Interviewer: The target is a bacterial MoaD/ThiS family protein. Its site combines hydrophobic strand and loop residues with several positively charged side chains.

The target sequence is: MGKHPTHTIPITVRFITIMQSYSGQREIQMDLPHDPNQAIEIIIDKFHIPWKGNLEKRARIFINKKFSNAFIKSGERLNADDVIAFIPISGGG

The starting minibinder is: SEEELLKRDKKKMKKTARRIRRRLIRVIKKYGGHSPSARKLIKRLKEQYDDYMDILGQMELLQ

Backbone model:
Amino acid sequence: MGKHPTHTIPITVRFITIMQSYSGQREIQMDLPHDPNQAIEIIIDKFHIPWKGNLEKRARIFINKKFSNAFIKSGERLNADDVIAFIPISGGG
Amino acid sequence: SEEELLKRDKKKMKKTARRIRRRLIRVIKKYGGHSPSARKLIKRLKEQYDDYMDILGQMELLQ
Repeated sequence: MGKHPTHTIPITVRFITIMQSYSGQREIQMDLPHDPNQAIEIIIDKFHIPWKGNLEKRARIFINKKFSNAFIKSGERLNADDVIAFIPISGGG
Repeated sequence: SEEELLKRDKKKMKKTARRIRRRLIRVIKKYGGHSPSARKLIKRLKEQYDDYMDILGQMELLQ
């Protein structure tokens, strides 16, 4: 049971255009685990982002140089000062 | 396919970026950036455009 990750790193989280409404800021620093799935879940939960079945249809999560699905599939883990960006793919707002 | 979906998403992002750039140009032409409110809008649109172009420039097409 890998619950309670105790090791976190500073990650830059960007909220592009309308995504800013959830955090109140374009960009924040968060201490997040190395695992990208856990990191994304923490961000979504913290800001109450209606992702599943809603925003995921018209927005994407970008990690460094890849969409999150590709980043996760590659087996890469997050490092300090990596960037996670929430970006609309259509003109939502 | 996964490749087709990525290509479609990237195309939508480029289209959105062009729309922002077009609006930015219109605001500059109409107001010239002389009023404080026009300058704030110009700054905001420029930031939005730059954010899209940053992400688009980072994308790896061979992935």

How do they meet?

Designer: The binder's first helix lies against target Phe67 and Ile89, and its second covers target Ile16, Phe62 and Ile87. Acidic binder residues pair with target Arg14, Arg26, Arg60 and Lys73. All structures and outcomes here are computed, with no experiment behind them. Each mutant is built from the best design so far, the incumbent, and compared with it.

Interviewer: How would you characterise the impact of Glu47Asp, Asp51Glu and Glu60Ser on the bound state?

Designer: It is predicted to be greatly destabilised. In the incumbent's second helix, Glu47 and Asp51 form salt bridges with target Arg26, while Glu60 rests against target Lys65. The mutant cannot be placed reliably. Both acid swaps preserve charge, so reach may matter, but Glu60Ser could also be responsible.

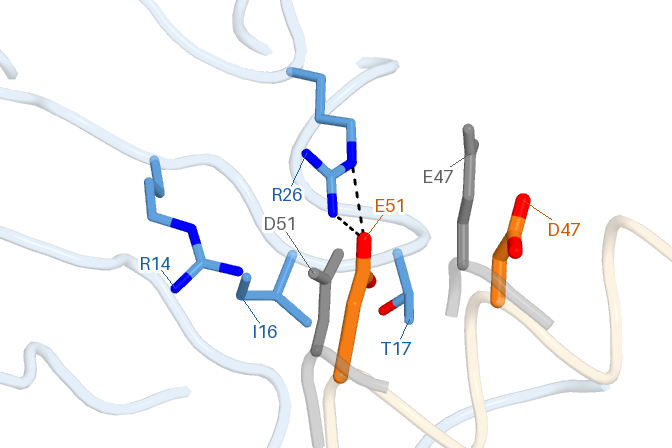
Asp51Glu and Glu47Asp, with old side chains in gray, new ones in orange, and target Arg14, Ile16, Thr17 and Arg26 in blue. In every panel, a dashed line is a polar contact in that particular model; the text follows the consensus of the predictions, so the two can differ.

Interviewer: Would Leu6Glu strengthen how the binder grips the target?

Designer: Yes, it strengthens predicted binding, and this mutant becomes the incumbent. Both side chains lie against target Phe67 from the first helix. Binder Met13 shifts from that ring to target Arg60 and Phe62, and binder Gln58 leaves Phe62. These contacts do not clearly explain the gain.

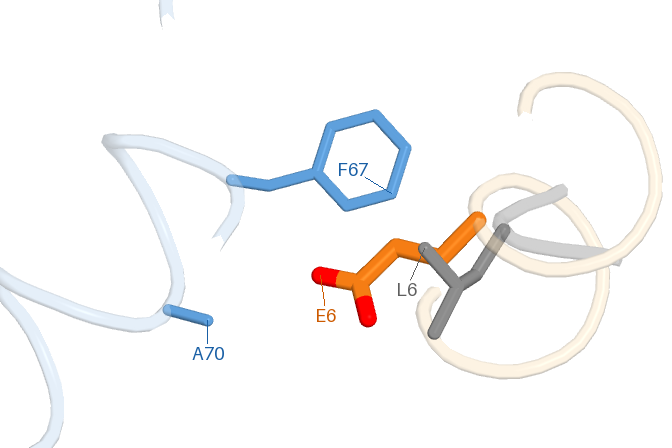
Leu6Glu with target Phe67 and Ala70.

Interviewer: Where does the mutant with Glu2Arg and Glu6Ala land relative to the incumbent?

Designer: On par in the predictions, so neither is kept. Position 2 trades a salt bridge with target Lys73 for a like charge beside it, while Ala6 still touches target Phe67. The bridge may be dispensable, or the substitutions may offset each other.

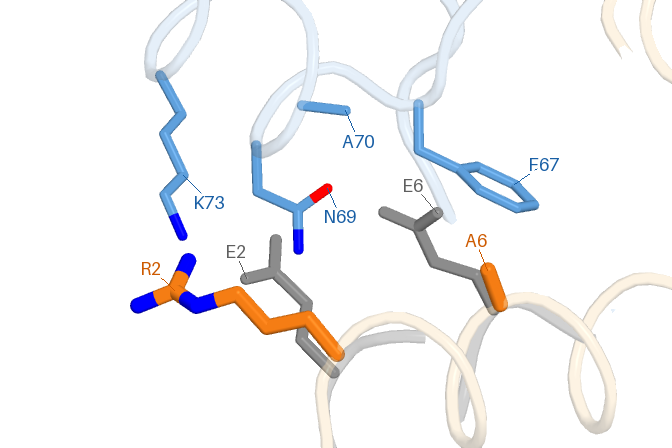
Glu2Arg and Glu6Ala with target Phe67 and Lys73.

Interviewer: Does the mutant with Arg8Leu and Asp9Lys gain or lose affinity?

Designer: It loses a great deal of predicted affinity. Binder Asp9 normally pairs with target Arg60 and touches target Phe67, while binder Arg8 holds a like charge near Arg60. No dependable bound structure emerges for the mutant. Lysine plausibly turns attraction into repulsion, though its effect is not isolated.

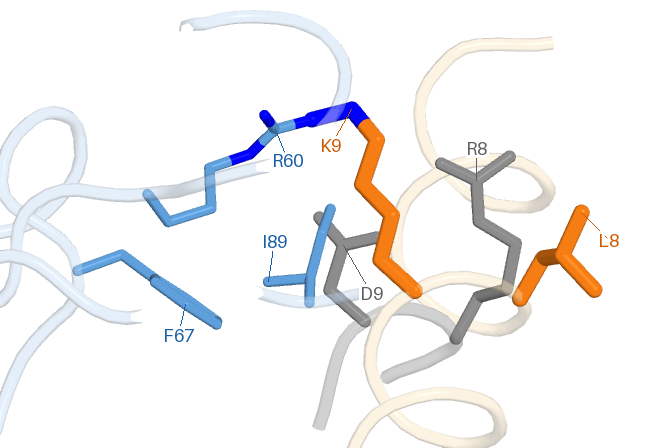
Asp9Lys and Arg8Leu with target Arg60, Phe67 and Ile89.

Interviewer: Would Met13Arg with Tyr52Leu hurt how this binder sticks?

Designer: Yes, it is predicted to hurt badly. The incumbent's Met13 nestles against target Arg60, Phe62 and Ile89. Its Tyr52 covers target Ile16 and Ile87 and hydrogen bonds to the target's Pro88 backbone. The mutant's placement is uncertain, but a positive charge beside Arg60 and the missing hydroxyl could both be costly.

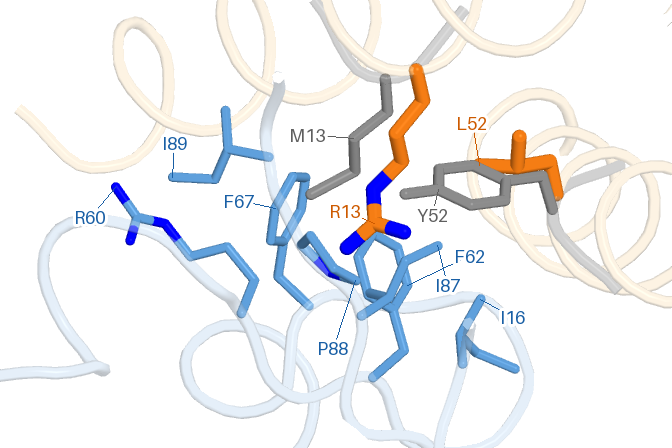
Met13Arg and Tyr52Leu laid onto the earlier design's pose, with target Ile16, Arg60, Phe62, Pro88 and Ile89.

Interviewer: True or false: the mutant with Arg8Tyr, Glu47Gln and Tyr52Leu binds about as well as the incumbent?

Designer: False; it is predicted to bind worse. Tyr8 makes no lasting contact, and Gln47 settles against target Arg26, which the incumbent's glutamate only grazes. Leu52 touches target Ile16 and Thr17 but gives up Ile87 and the Pro88 hydrogen bond. That loss is the likeliest cause.

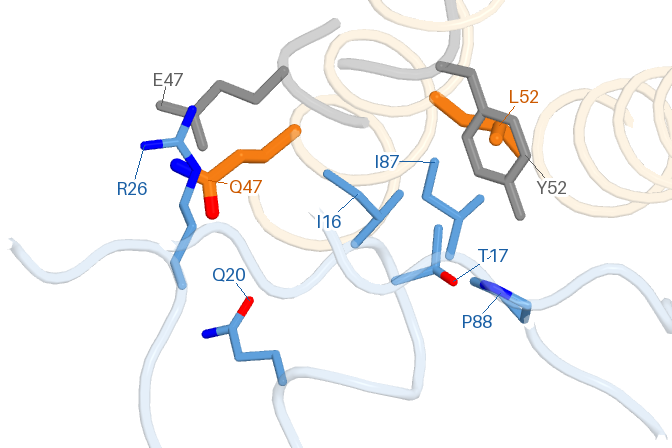
Tyr52Leu and Glu47Gln with target Ile16, Thr17, Arg26, Ile87 and Pro88.

Interviewer: What does Glu6Gln do to the bound state?

Designer: The modelled bound state is destabilised, so Glu6 stays. Glutamine still touches target Phe67, while binder Met13 exchanges target Arg60 for Ile87. Lost charge is a tempting explanation, but alanine here is tolerated alongside Glu2Arg, so the cause remains unclear.

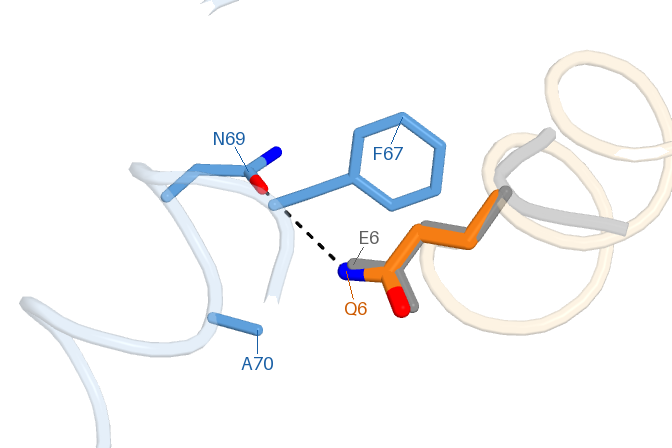
Glu6Gln with target Phe67, Asn69 and Ala70.

Interviewer: Would Thr16Ile with Arg19His strengthen the grip?

Designer: Yes, the predicted grip strengthens, and both are carried forward. Binder Thr16 only brushes the target loop holding Ile89 and Ser90, whereas isoleucine packs against both. His19 loses arginine's faint contact with target Gly91. Elsewhere, binder Gln58 regains target Phe62 and binder Leu62 reaches target Lys66. More hydrophobic surface against the loop probably helps, though neither substitution is tested alone.

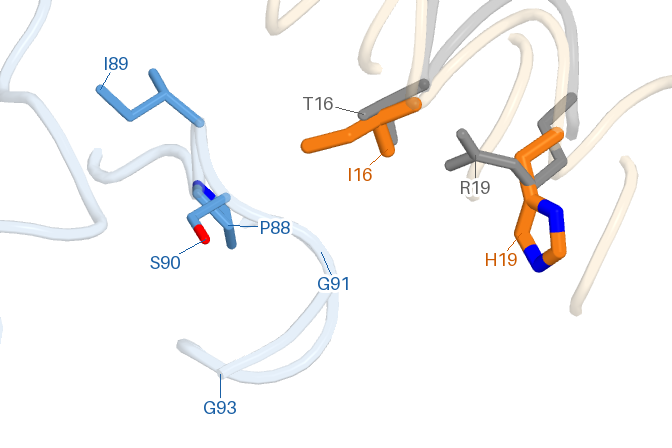
Thr16Ile and Arg19His with target Ile89, Ser90 and Gly91.

Interviewer: Where does the mutant with Met13Tyr, Tyr52Trp and Leu62Asp land?

Designer: Far below the incumbent in predicted binding. Tyr13 adds hydrogen bonds to the backbone of target Ile87 and Pro88. Trp52 keeps tyrosine's packing partners but loses its Pro88 bond, and Asp62 lets go of target Lys65 and Lys66. Extra contacts at one position do not guarantee a better interface.

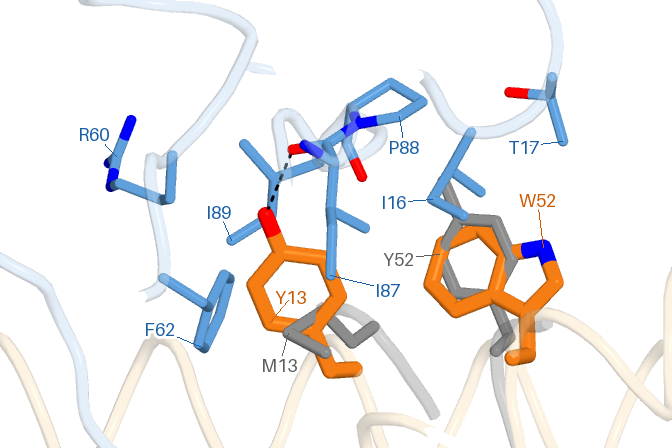
Met13Tyr and Tyr52Trp with target Ile16, Phe62, Ile87 and Pro88.

Interviewer: Explain whether Glu2Arg with Gln58Leu gains or loses affinity.

Designer: Neither; predicted affinity is conserved, and the incumbent stays. Arg2 again replaces the bridge to target Lys73 with a like charge. Leu58 keeps glutamine's contact with target Lys65 but loses Phe62. Neither lost interaction appears essential.

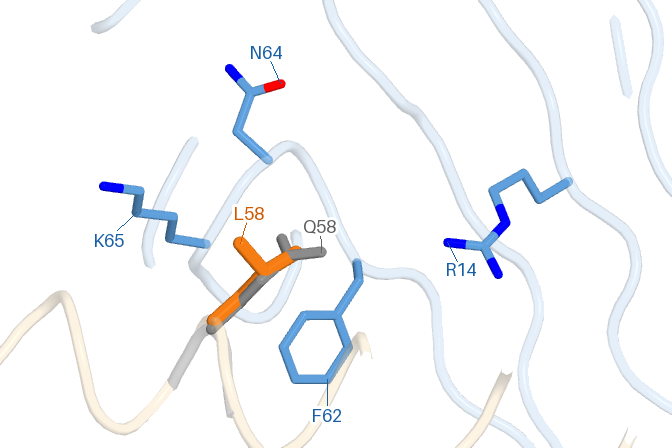
Gln58Leu with target Phe62 and Lys65.

Interviewer: Would Lys10Tyr with Ile16Val hurt binding?

Designer: No, no real effect is expected, and neither is kept. Tyr10 reaches target Phe62 and Phe67, where lysine has no stable contact. Val16 still meets target Ile89 and Ser90, suggesting that a smaller branched hydrophobic residue can serve. Binder Gln58 and Leu62 lose some packing, which may offset any gain.

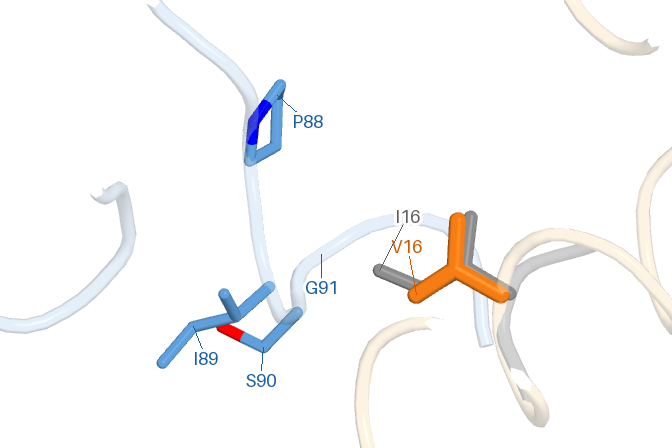
Ile16Val with target Ile89 and Ser90.

Interviewer: Claim: the mutant with Asp51Phe and Asp54Ile and the incumbent bind about equally. True or false?

Designer: False; the mutant is predicted to bind far worse. Binder Asp51 bridges to target Arg14 and Arg26, and binder Asp54 to Arg14. Phe51 instead lies against target Arg14, Ile16, Ala85 and Ile87, while Ile54 hardly reaches target Lys65. Hydrophobic packing apparently cannot replace charge pairing with these arginines.

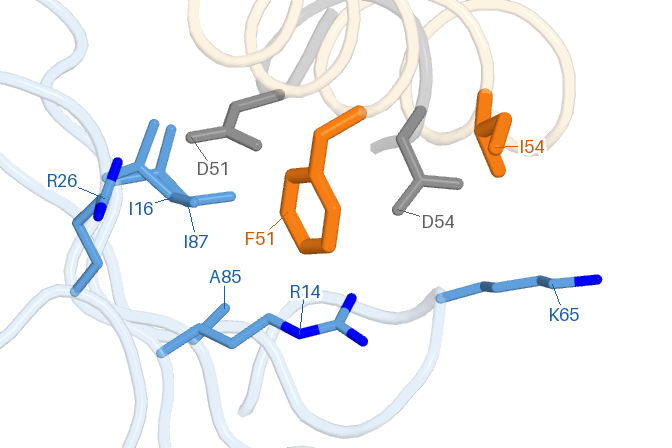
Asp51Phe and Asp54Ile with target Arg14, Ile16, Arg26 and Lys65.

Interviewer: How do Lys12Val, Tyr52Arg and Leu62Phe affect the bound state?

Designer: It is strongly destabilised in the prediction. Val12 keeps the contact with target Ile89, but Phe62 loses target Lys65 and Lys66. Arg52 hydrogen bonds to target Thr17 while abandoning Ile87 and Pro88. A flexible, charged side chain probably suits that hydrophobic patch poorly, though position 62 may share the blame.

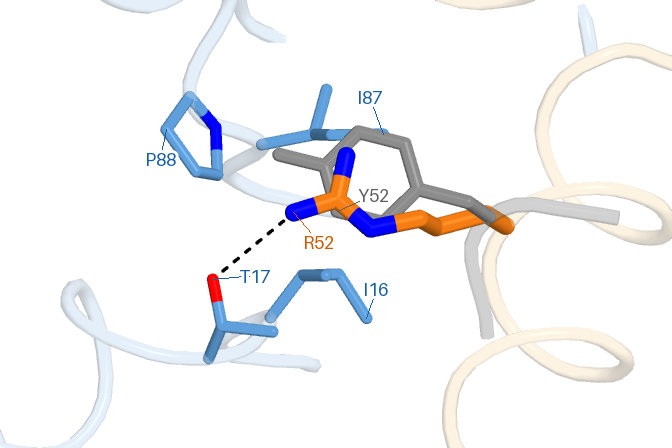
Tyr52Arg with target Ile16, Thr17, Ile87 and Pro88.

Interviewer: Would Met13Tyr, Ile16Ser and Ile55Leu tighten the grip?

Designer: No, they weaken the predicted grip. Tyr13 bonds to the backbone of target Ile87, and Ser16 trades loop packing for a backbone hydrogen bond to target Ile89. Leu55 exchanges target Ile16 for Lys65. Binder Asp51 and Asp54 also lose their bridges to target Arg14. The new hydrogen bonds seemingly fail to repay the losses.

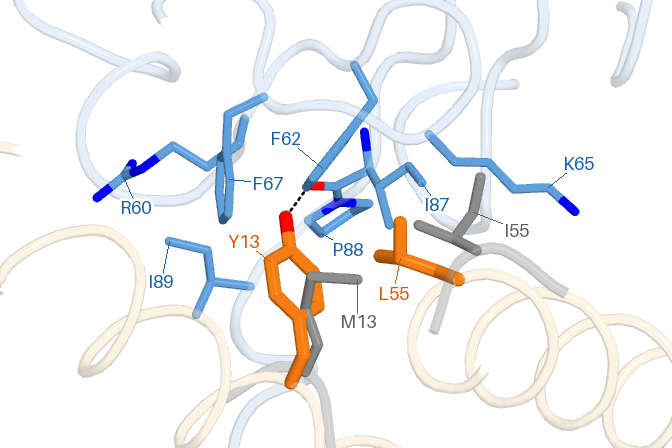
Met13Tyr and Ile55Leu with target Phe62, Lys65, Ile87 and Ile89.

Interviewer: Where does Leu62Asn land relative to the incumbent?

Designer: Level with it in computed binding, so leucine stays. Leucine leans on target Lys65 and Lys66, whereas asparagine touches Lys65 and hydrogen bonds to its backbone. This end of the helix seems to accept either interaction.

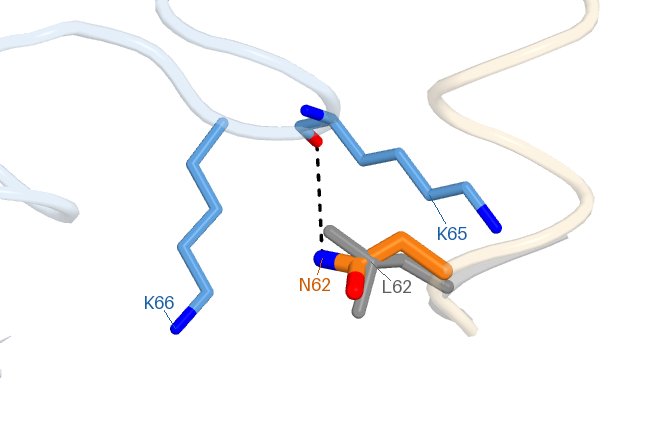
Leu62Asn with target Lys65 and Lys66.

Interviewer: Does the mutant with Lys15Arg, Gln48Asn and Ile55Leu gain or lose affinity?

Designer: It gains predicted affinity and becomes the incumbent. Position 15 still makes no persistent contact, and position 48 still touches target Thr17. Leu55 keeps target Phe62 and Ile87 while exchanging Ile16 for Lys65. Binder Asp54 now pairs with that lysine, and binder Asp9 and Met13 gain target Ile89 and Phe62 respectively, though binder Asp51 loses target Arg14. The helices may sit better, but leucine also appears in a losing mutant and cannot take sole credit.

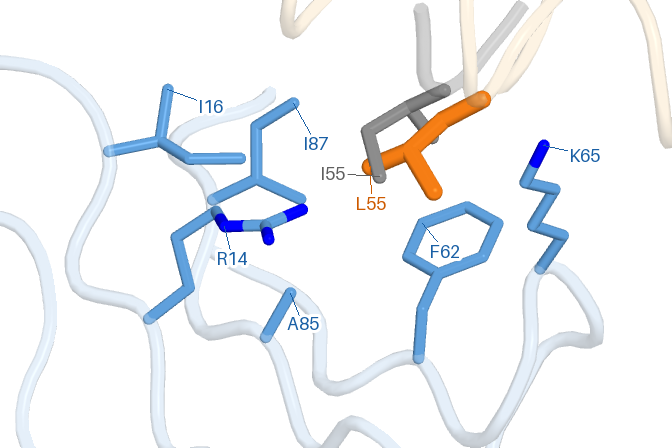
Ile55Leu with target Ile16, Phe62, Lys65 and Ile87.

Interviewer: Would Lys10Tyr alone hurt how the binder sticks?

Designer: No, it is predicted to make little difference, and it is not kept. Tyrosine again reaches target Phe62 and Phe67, which lysine does not. The contacts do not explain why this aromatic packing brings no benefit.

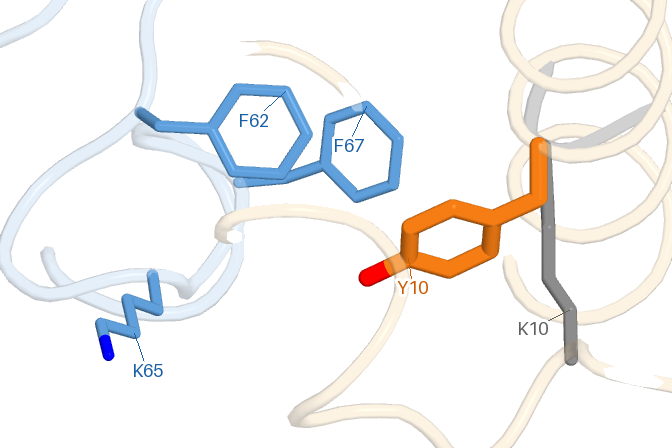
Lys10Tyr with target Phe62, Lys65 and Phe67.

Interviewer: Claim: the Glu2Ser mutant and the incumbent bind about equally. True or false?

Designer: True, according to the prediction, so the incumbent stands. Serine only skims target Lys73, where glutamate forms a salt bridge. Together with the Glu2Arg mutants, this suggests the bridge contributes little.

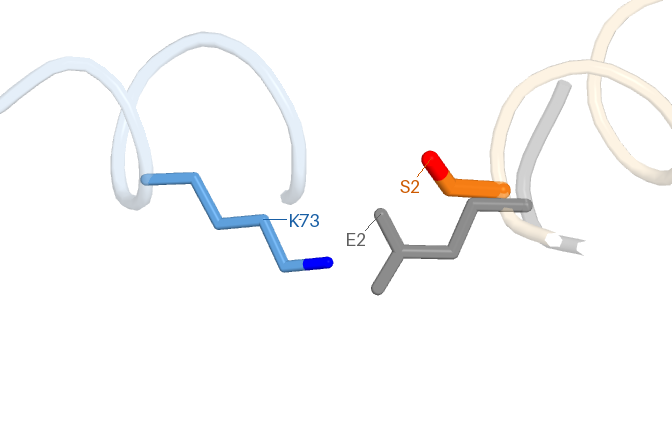
Glu2Ser with target Lys73.

Interviewer: Which design is best overall?

Designer: The one carrying Leu6Glu, Lys15Arg, Thr16Ile, Arg19His, Gln48Asn and Ile55Leu. Its predicted binding is far better than the starting design's, and its interface is modelled with confidence.

Its sequence is: SEEELEKRDKKKMKRIARHIRRRLIRVIKKYGGHSPSARKLIKRLKENYDDYMDLLGQMELLQ

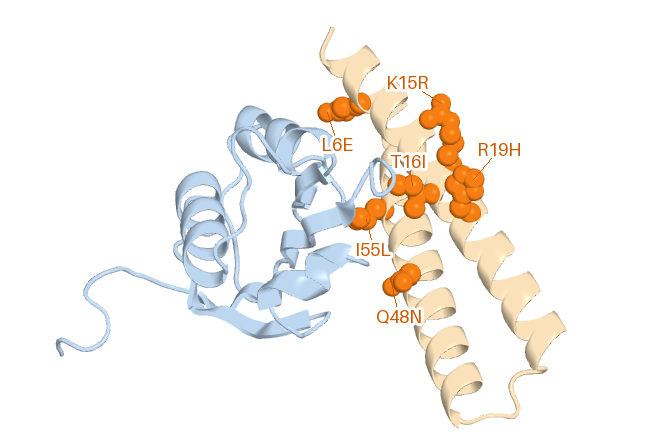
The whole final complex, with the target pale blue, the binder pale orange and side chains that differ from the start as orange spheres.

Interviewer: What does this target want from a binder?

Designer: The predictions favor a hydrophobic centre flanked by acids. On the first helix, that means Met13 against target Phe62 and Ile89, and isoleucine or valine at position 16 against target Ile89 and Ser90. On the second, it means an aliphatic residue at 55 over target Phe62 and Ile87, and Tyr52 covering target Ile16 and Ile87 while bonding to the Pro88 backbone.

Around that centre, they favor binder Asp9, Asp51 and Asp54 facing target Arg60, Arg26 and Lys65 respectively. At position 6, glutamate outperforms leucine and glutamine, while positions 2, 10 and 58 tolerate the substitutions tried.

The predictions argue against positive charge at binder positions 9 and 13, tyrosine at 13, hydrophobic replacements for Asp51 and Asp54, and exchanging Tyr52 for leucine, tryptophan or arginine. Those warnings all come from combined substitutions, so each position's share is an inference.